Designing a minibinder for a thioredoxin domain-containing protein

The target is a thioredoxin domain-containing protein: MKKTTDLSEVQMAIQNMETVVVAISMPNCSVCHAVLPQLADLLIHYSFPAYHLDAYETPEVSGAFQVFTSPVILVFHHGKEIARHARFIRFEQLKKNFDQLTDADESRSYESLFSE

The starting binder is: GLSLEELAEYIEILARTDDPEEIERAYRILWRNRDFSFEELNEAAERVAREYADDPRTIARLQYTYNFLEALKGADTEREARRALRRFIRAINQ

Predicted complex (target, then binder):
């Protein structure tokens, strides 16, 4: 997971890469301290580019992603936000999102993942 | 099922207690009454987070507590629920 303050880099990755994960935190966020290591551990099993932005260090992040709490984990697929997890993170659901995206890439079932 | 206040009380116990017997009693009640919604779980967790906002240890355990309750809601058998309980106990004792 790449810690950055460069919002443009993250937005370019979202537009250009198949799947991108974005974690948004704030300093002194105790829930973030429990969540971010767990997210990093989960991501080891996947090949998704992942970025960590702190909304205090990079204030534009809140407006760019419509984020008003922390932590927030966003999942983008082909430039479109397909999942959003906020505050207390449902890691079982997040893992399901990641597995579905991995299965779609391997089995080419893309439309079935986003038919809603 | 549990009222929102009762759910928040058990969440607070799990986020704070060092007593294994309190953990076991909370588990038994929560397993039996796992029909609470994610909306109720989120609200109950936020109540505890507000009350202990200045206590980073409790707030960090609250995320582990949340994931334990998520696992209880998803468990089809008590064996699965007990596995979730063991994971929770390991997480808070690290």
């Amino acid at each position: 997971m790449k810690k950055t303050t460069d919002l443009s880099e993250v937005q370019m990755a979202i537009q250009n890469m198949e799947t991108v994960v974005v974690a948004i935190s704030m300093p002194n966020c105790s829930v973030c301290h429990a969540v971010l290591p767990q997210l990093a551990d989960l991501l080891i099993h996947y090949s998704f580019p992942a970025y960590h932005l702190d909304a205090y260090e990079t204030p534009e992040v809140s407006g760019a992603f419509q984020v008003f709490t922390s932590p927030v984990i966003l999942v983008f697929h082909h430039g479109k936000e397909i999942a959003r997890h906020a505050r207390f993170i449902r890691f079982e659901q997040l893992k399901k999102n990641f597995d579905q995206l991995t299965d779609a890439d391997e089995s080419r079932s893309y439309e079935s993942l986003f038919s809603e | 099922g549990l009222s929102l206040e009762e759910l928040a009380e058990y969440i607070e116990i799990l986020a704070r207690t060092d007593d294994p017997e309190e953990i076991e009693r909370a588990y038994r009640i929560l397993w039996r009454n796992r029909d609470f919604s994610f909306e109720e779980l989120n609200e109950a967790a936020e109540r505890v987070a507000r009350e202990y906002a200045d206590d980073p240890r409790t707030i960090a355990r609250l995320q582990y507590t949340y994931n334990f309750l998520e696992a209880l809601k998803g468990a089809d058998t008590e064996r699965e629920a007990r596995r979730a309980l063991r994971r929770f106990i390991r997480a808070i004792n690290q």

All structures and binding outcomes here come from computation, not from measurement.

Round 1 swaps binder Glu70 to Phe, and the prediction is a looser binder than the parent, here the starting design. Glu70, on helix 4, forms a salt bridge with target Arg90 and hydrogen bonds to the backbone of target Phe91 and Glu92. A phenyl ring can do neither, which may explain why the variant has no reliably predicted placement. Glu70 stays.

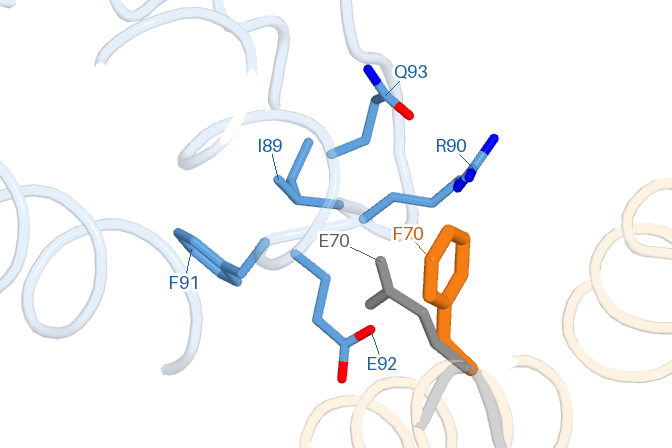
Binder Glu70 (gray) to Phe (orange), overlaid on the parent's pose, with target Arg90, Phe91 and Glu92 in blue. The close-ups each come from a single predicted structure, whose polar contacts are dashed; some don't hold up in repeat predictions, and the text doesn't count them.

Round 2 swaps binder Tyr66 to Gln, and with Gln present, the binder's hold is expected to loosen greatly. From helix 4, Tyr66 lies against target Phe88, Ile89 and Arg90. The variant's pose is uncertain, but a flexible, polar Gln probably cannot replace the broad packing face of a ring. The swap is dropped.

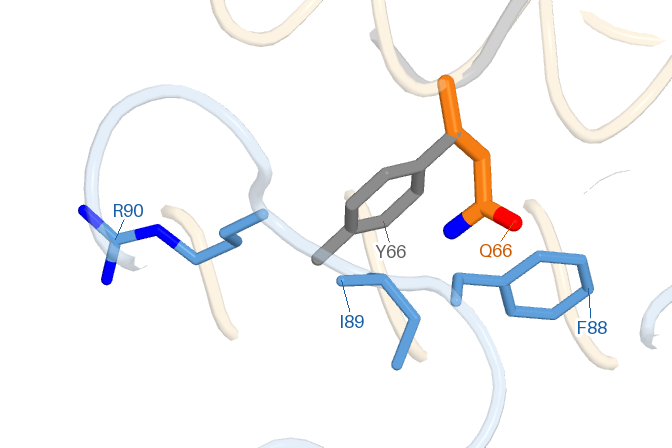
Binder Tyr66 to Gln, overlaid on the parent's pose, beside target Phe88, Ile89 and Arg90.

In round 3, binder Glu70 to Leu is predicted to reduce affinity sharply compared with the parent. Leu is close to Glu in size but offers no charge for target Arg90 and no acceptor for the nearby backbone. No clear pose emerges, suggesting that filling the space is not enough. The parent stands.

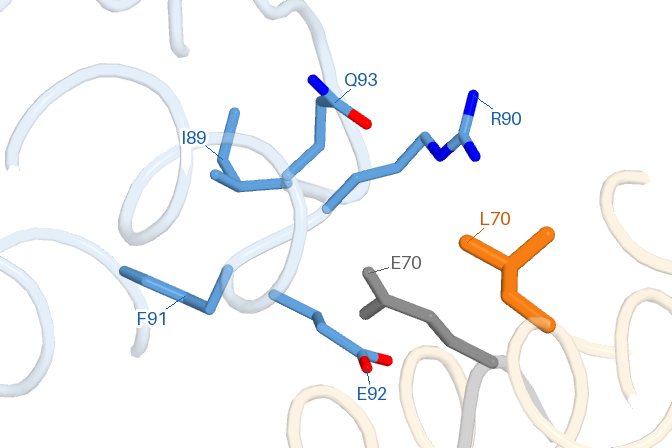
Binder Glu70 to Leu, with target residues Ile89 through Gln93.

In round 4, if Glu46 to Met and Ile59 to Ser enter the binder together, modelled binding weakens. Glu46, on helix 3, pairs with the charge of target Arg87 and touches Phe88, while Ile59, on helix 4, rests on target Ser30 and Val31. Losing either the salt bridge or the nonpolar packing could be responsible, and the variant gives no dependable pose to inspect. Neither swap is kept.

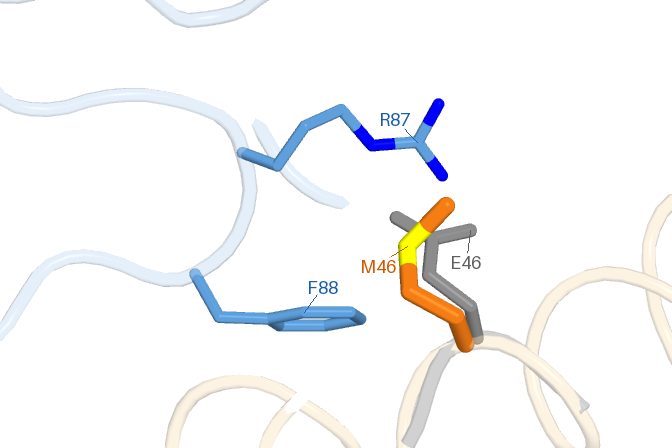
Binder Glu46 to Met, beside target Arg87 and Phe88.

Round 5 swaps binder Ile59 to Trp and Ala71 to Gly, giving a binder computed to be looser than the parent. Its position on the target is unresolved. Trp may be too bulky beside target Ser30 and Val31. Ala71 only grazes target Glu92, but a flexible Gly could destabilize helix 4. The effects cannot be separated, and both swaps are discarded.

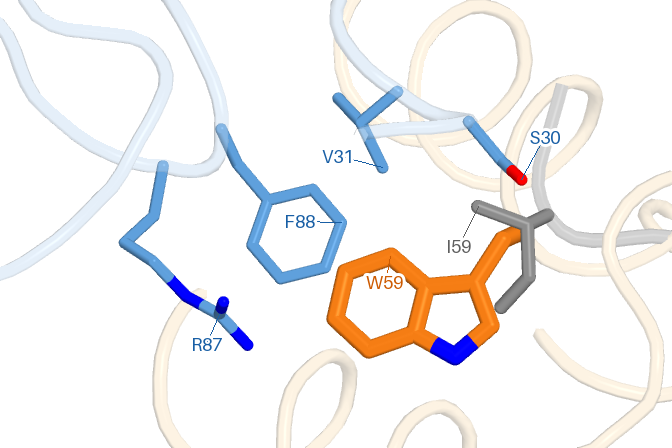
Binder Ile59 to Trp, with target Ser30, Val31, Arg87 and Phe88.

Round 6 swaps binder Ala45 to Met, and with Met in place, the predicted hold tightens. Both residues contact target Phe88 from helix 3, but the longer, pliable Met plausibly covers the ring better. Elsewhere, binder Asn67 trades its hydrogen bond to the backbone of target Ile89 for one to target Gln38, which may also contribute. This variant becomes the parent.

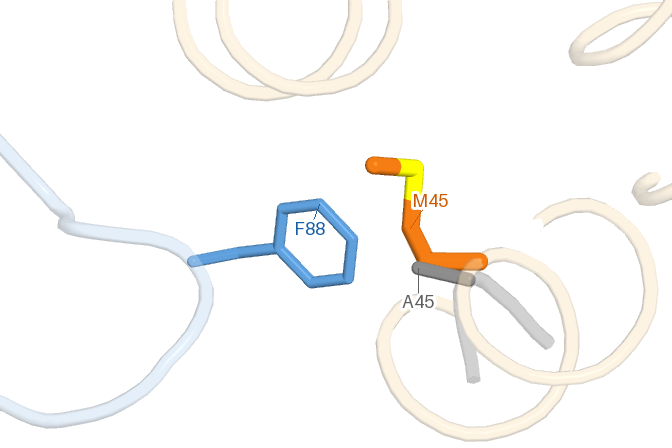
Binder Ala45 to Met, beside target Phe88.

In round 7, binder Ala49 to Leu with Glu70 to Thr is predicted to bring affinity far below the parent's. Ala49, on helix 3, just brushes target Arg87 and Phe88, so Leu might crowd them. Glu70's backbone hydrogen bonds now extend to target Gln93, and a short, neutral Thr is unlikely to sustain that network. The variant cannot be placed with confidence, either swap could be responsible, and both are dropped.

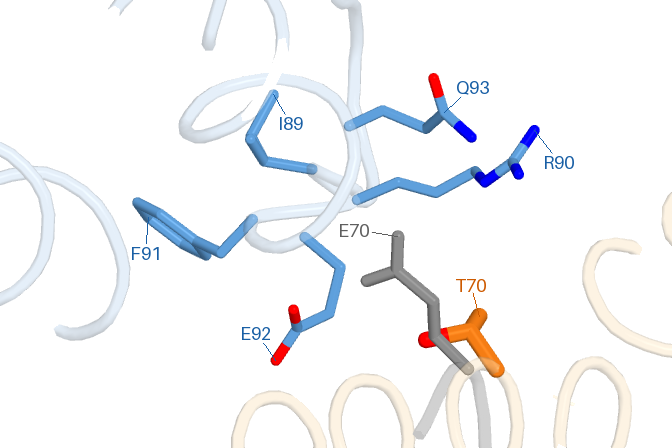
Binder Glu70 to Thr, with target residues Ile89 through Gln93.

In round 8, if binder Tyr64 is swapped to Trp, computed binding weakens. Tyr64, on helix 4, sits against target Ala34 and Gln38, whereas Trp makes only glancing contact with Gln38. The larger ring apparently fits this patch of target helix less well, so more bulk yields less packing. Tyr64 is retained.

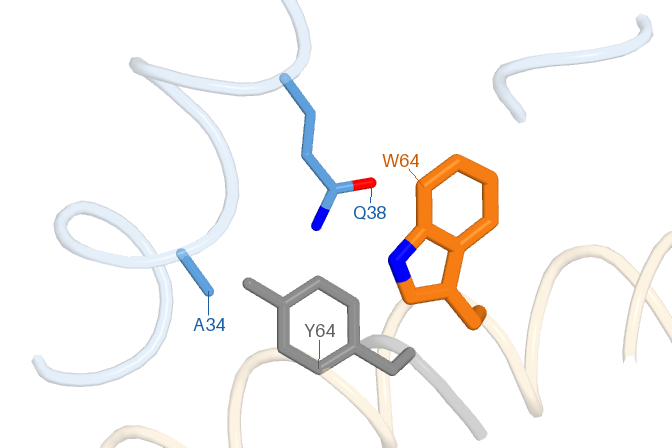
Binder Tyr64 to Trp, beside target Ala34 and Gln38.

Round 9 swaps binder Gln63 to Leu, and the prediction is a much looser binder than the parent. Gln63, on helix 4, nestles among target Ala34, Val35, Phe88 and Ile89 and hydrogen bonds to the Ile89 backbone. Those nonpolar neighbours might seem to suit Leu, yet it yields no trustworthy pose. The likely lesson is that a backbone group needs a polar partner even in greasy surroundings. Gln63 stays.

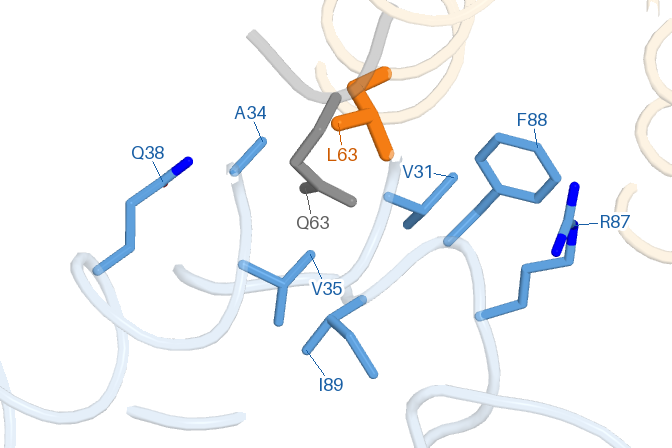
Binder Gln63 to Leu, among target Ala34, Val35, Phe88 and Ile89.

Round 10 swaps binder Tyr66 to Arg and Asn67 to Ser, and with both present, the hold is expected to loosen greatly. Arg removes the ring lying along target Phe88 to Arg90 and could repel Arg90. Ser may be too short to keep Asn67's hydrogen bond to target Gln38. With paired swaps and no settled pose, these remain inferences. The parent is unchanged.

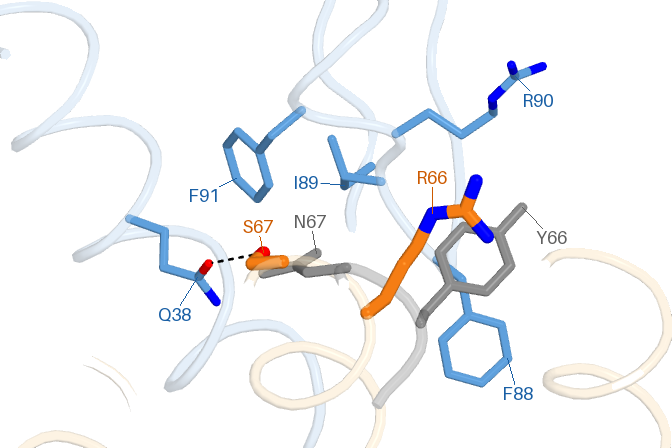
Binder Tyr66 to Arg and Asn67 to Ser, with target Gln38, Phe88, Ile89 and Arg90.

In round 11, binder Glu70 to Ser is predicted to reduce affinity relative to the parent. Ser only skims target Arg90 and Glu92, and the salt bridge and backbone hydrogen bonds disappear. Although Glu70 sits near the like charge of target Glu92, its reach and carboxylate seem to be worth that cost, and it is kept.

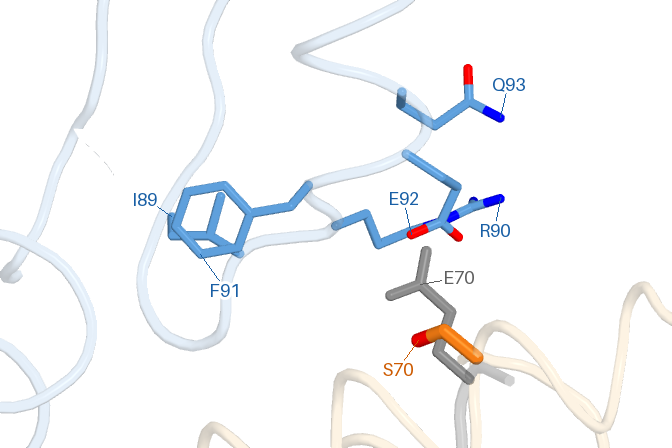
Binder Glu70 to Ser, with target residues Ile89 through Gln93.

In round 12, if binder Gln63 is swapped to Asp, modelled binding weakens severely. No convincing pose is found. Asp is shorter and lacks Gln's amide donor, so it probably misses the backbone of target Ile89 while putting a charge beside nonpolar target Ala34 and Val35. The swap is rejected.

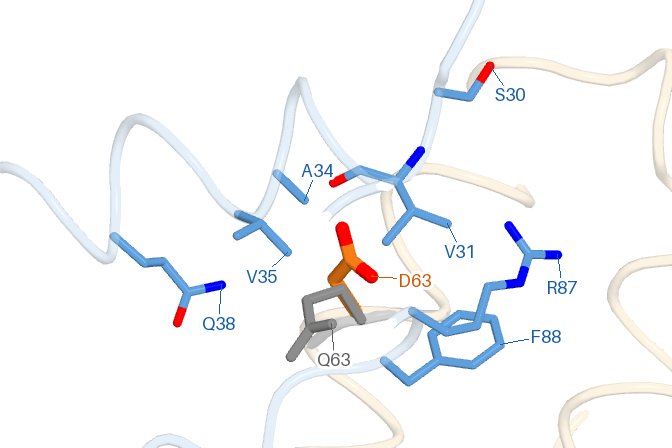
Binder Gln63 to Asp, overlaid on the parent's pose, near target Ala34, Val35 and Phe88.

Round 13 swaps binder Ala49 to Gly, and the binder is computed to be looser than the parent. Ala's light touch on target Arg87 and Phe88 gives way to no lasting contact. That small loss may matter, or Gly may make helix 3 less stable. Ala49 remains.

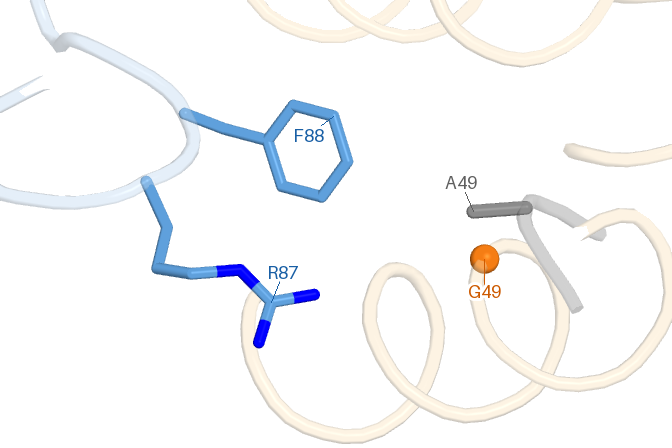
Binder Ala49 to Gly, beside target Arg87 and Phe88.

Round 14 swaps binder Asp54 to Phe and Ile59 to Val, and provided both are present, the predicted hold tightens. Position 54, in a loop, makes no consistent target contact before or after. Val59 keeps the packing against target Ser30 but gives up Val31. The contacts do not explain the gain, and neither swap can be credited alone. Both pass into the new parent.

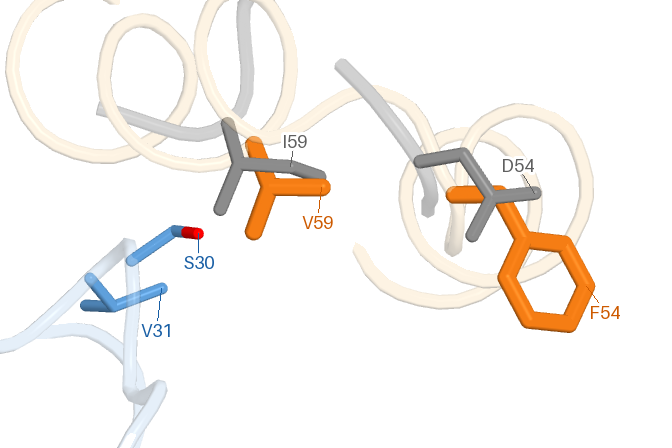
Binder Ile59 to Val and Asp54 to Phe, with target Ser30 and Val31.

In round 15, binder Pro56 to Ile with Tyr64 to Gln is predicted to reduce affinity greatly compared with the parent. Pro56, early in helix 4, scarcely meets target Ser30 but may help shape the start of that helix. Tyr64 covers target Ala34 with a ring that Gln lacks. Either loss could matter, and the variant's placement is uncertain. Neither swap goes forward.

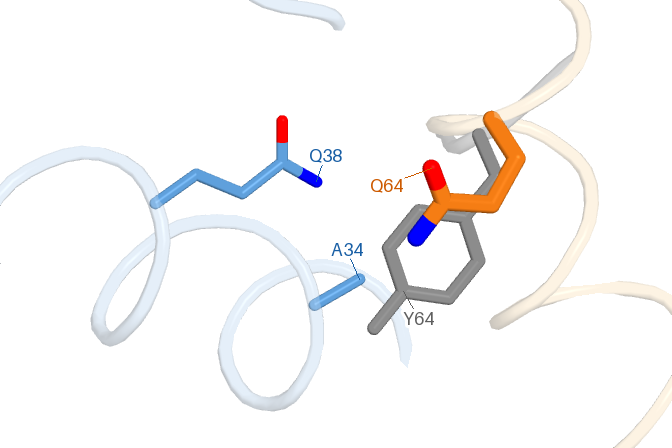
Binder Tyr64 to Gln, beside target Ala34 and Gln38.

In round 16, if binder Thr65 is swapped to Ala, computed binding improves. Neither residue stays in touch with the target, so the contacts offer no explanation. Ala favors helices more than the beta-branched Thr does, and may steady helix 4, which carries much of the interface. Ala65 joins the parent.

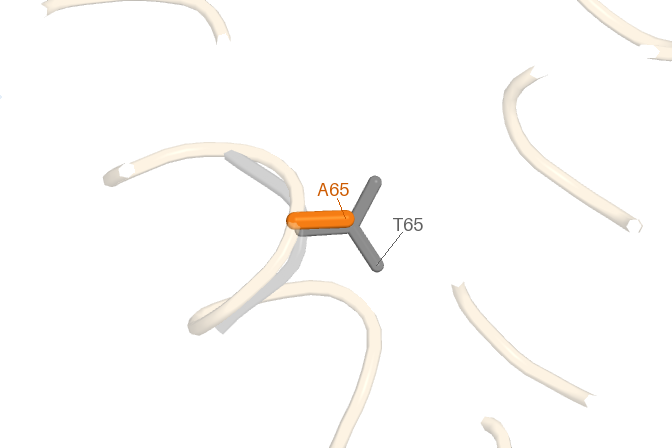
Binder Thr65 to Ala, with no target residue near enough to draw.

Round 17 swaps binder Ala60 to Ile, and the prediction is a looser binder than the parent. Ala60, on helix 4, lightly touches target Ser30 and Ala34, while Ile presses against target Ser30 and His33. Added contact need not help: the branched side chain may keep the neighbouring residues from seating well. Ala60 stays.

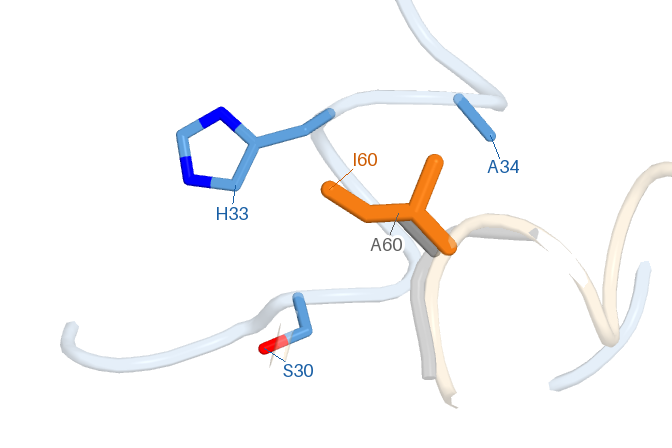
Binder Ala60 to Ile, beside target Ser30, His33 and Ala34.

Round 18 swaps binder Tyr64 to Phe and Tyr66 to His, and with both present, the hold is expected to stay about the same. Phe64 keeps target Ala34 and adds Gln38. His66 still lies against target Phe88 and Arg90, and exchanges packing on Ile89 for a hydrogen bond to its backbone. Binder Glu46 and Gln63 also pick up contact with target Phe88. These rings appear to be workable substitutes, though a gain from one could mask a loss from the other. The parent is kept.

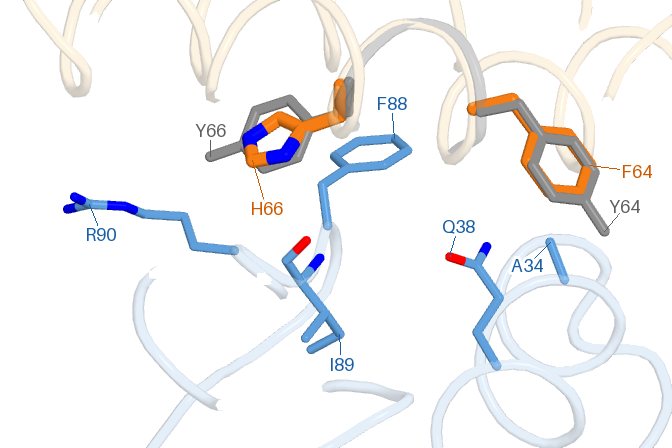
Binder Tyr66 to His and Tyr64 to Phe, with target Ala34, Gln38, Phe88, Ile89 and Arg90.

In round 19, binder Ile29 to Val is predicted to leave affinity close to the parent's. This helix 2 position has no persistent target contact with either residue, and trimming one carbon presumably disturbs little. The swap is not adopted.

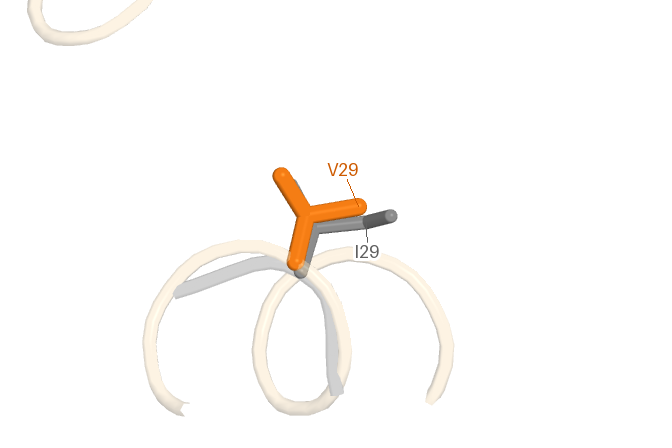
Binder Ile29 to Val, with no target residue near enough to draw.

The best design overall carries Ala45 to Met, Asp54 to Phe, Ile59 to Val and Thr65 to Ala, and is predicted to bind far better than the start.

Its sequence is: GLSLEELAEYIEILARTDDPEEIERAYRILWRNRDFSFEELNEAMERVAREYAFDPRTVARLQYAYNFLEALKGADTEREARRALRRFIRAINQ

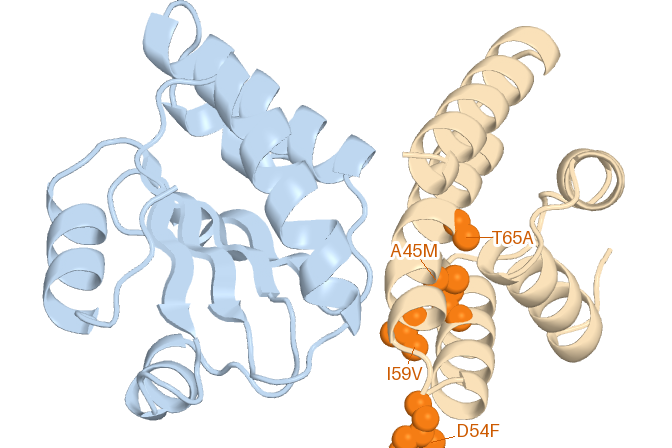
The final complex, with the target pale blue, the binder pale orange and side chains that differ from the start as orange spheres.

The predictions favor a binder that engages both the side chains and the backbone of the target loop from Arg87 to Arg90, along with the helices beside it. On binder helix 4, they favor Gln63 for its hydrogen bond to the target Ile89 backbone, an aromatic ring at 66 against target Phe88 and Arg90, and Glu70 to pair with Arg90 and bond to the target backbone from Phe91 to Gln93. Binder position 64 suits a moderate ring over target Ala34. Tyr serves at both 64 and 66, as does the combination of Phe64 and His66.

On binder helix 3, the predictions favor Met over Ala at 45, against target Phe88. The best design also keeps binder Glu46 paired with target Arg87, Asn67 bonded to target Gln38, Leu62 on target Phe88 and Phe38 on target Arg90, although no round isolates their contributions. Small, helix-friendly Ala is favored at binder positions 49, 60 and 65, while Val59 and Phe54 are supported only as a pair.

The changes to avoid in the binder, by these predictions, are neutral replacements for Glu70, Leu or Asp at 63, loss of the ring at 66, extra bulk at 60 or 64, and Gly at 49.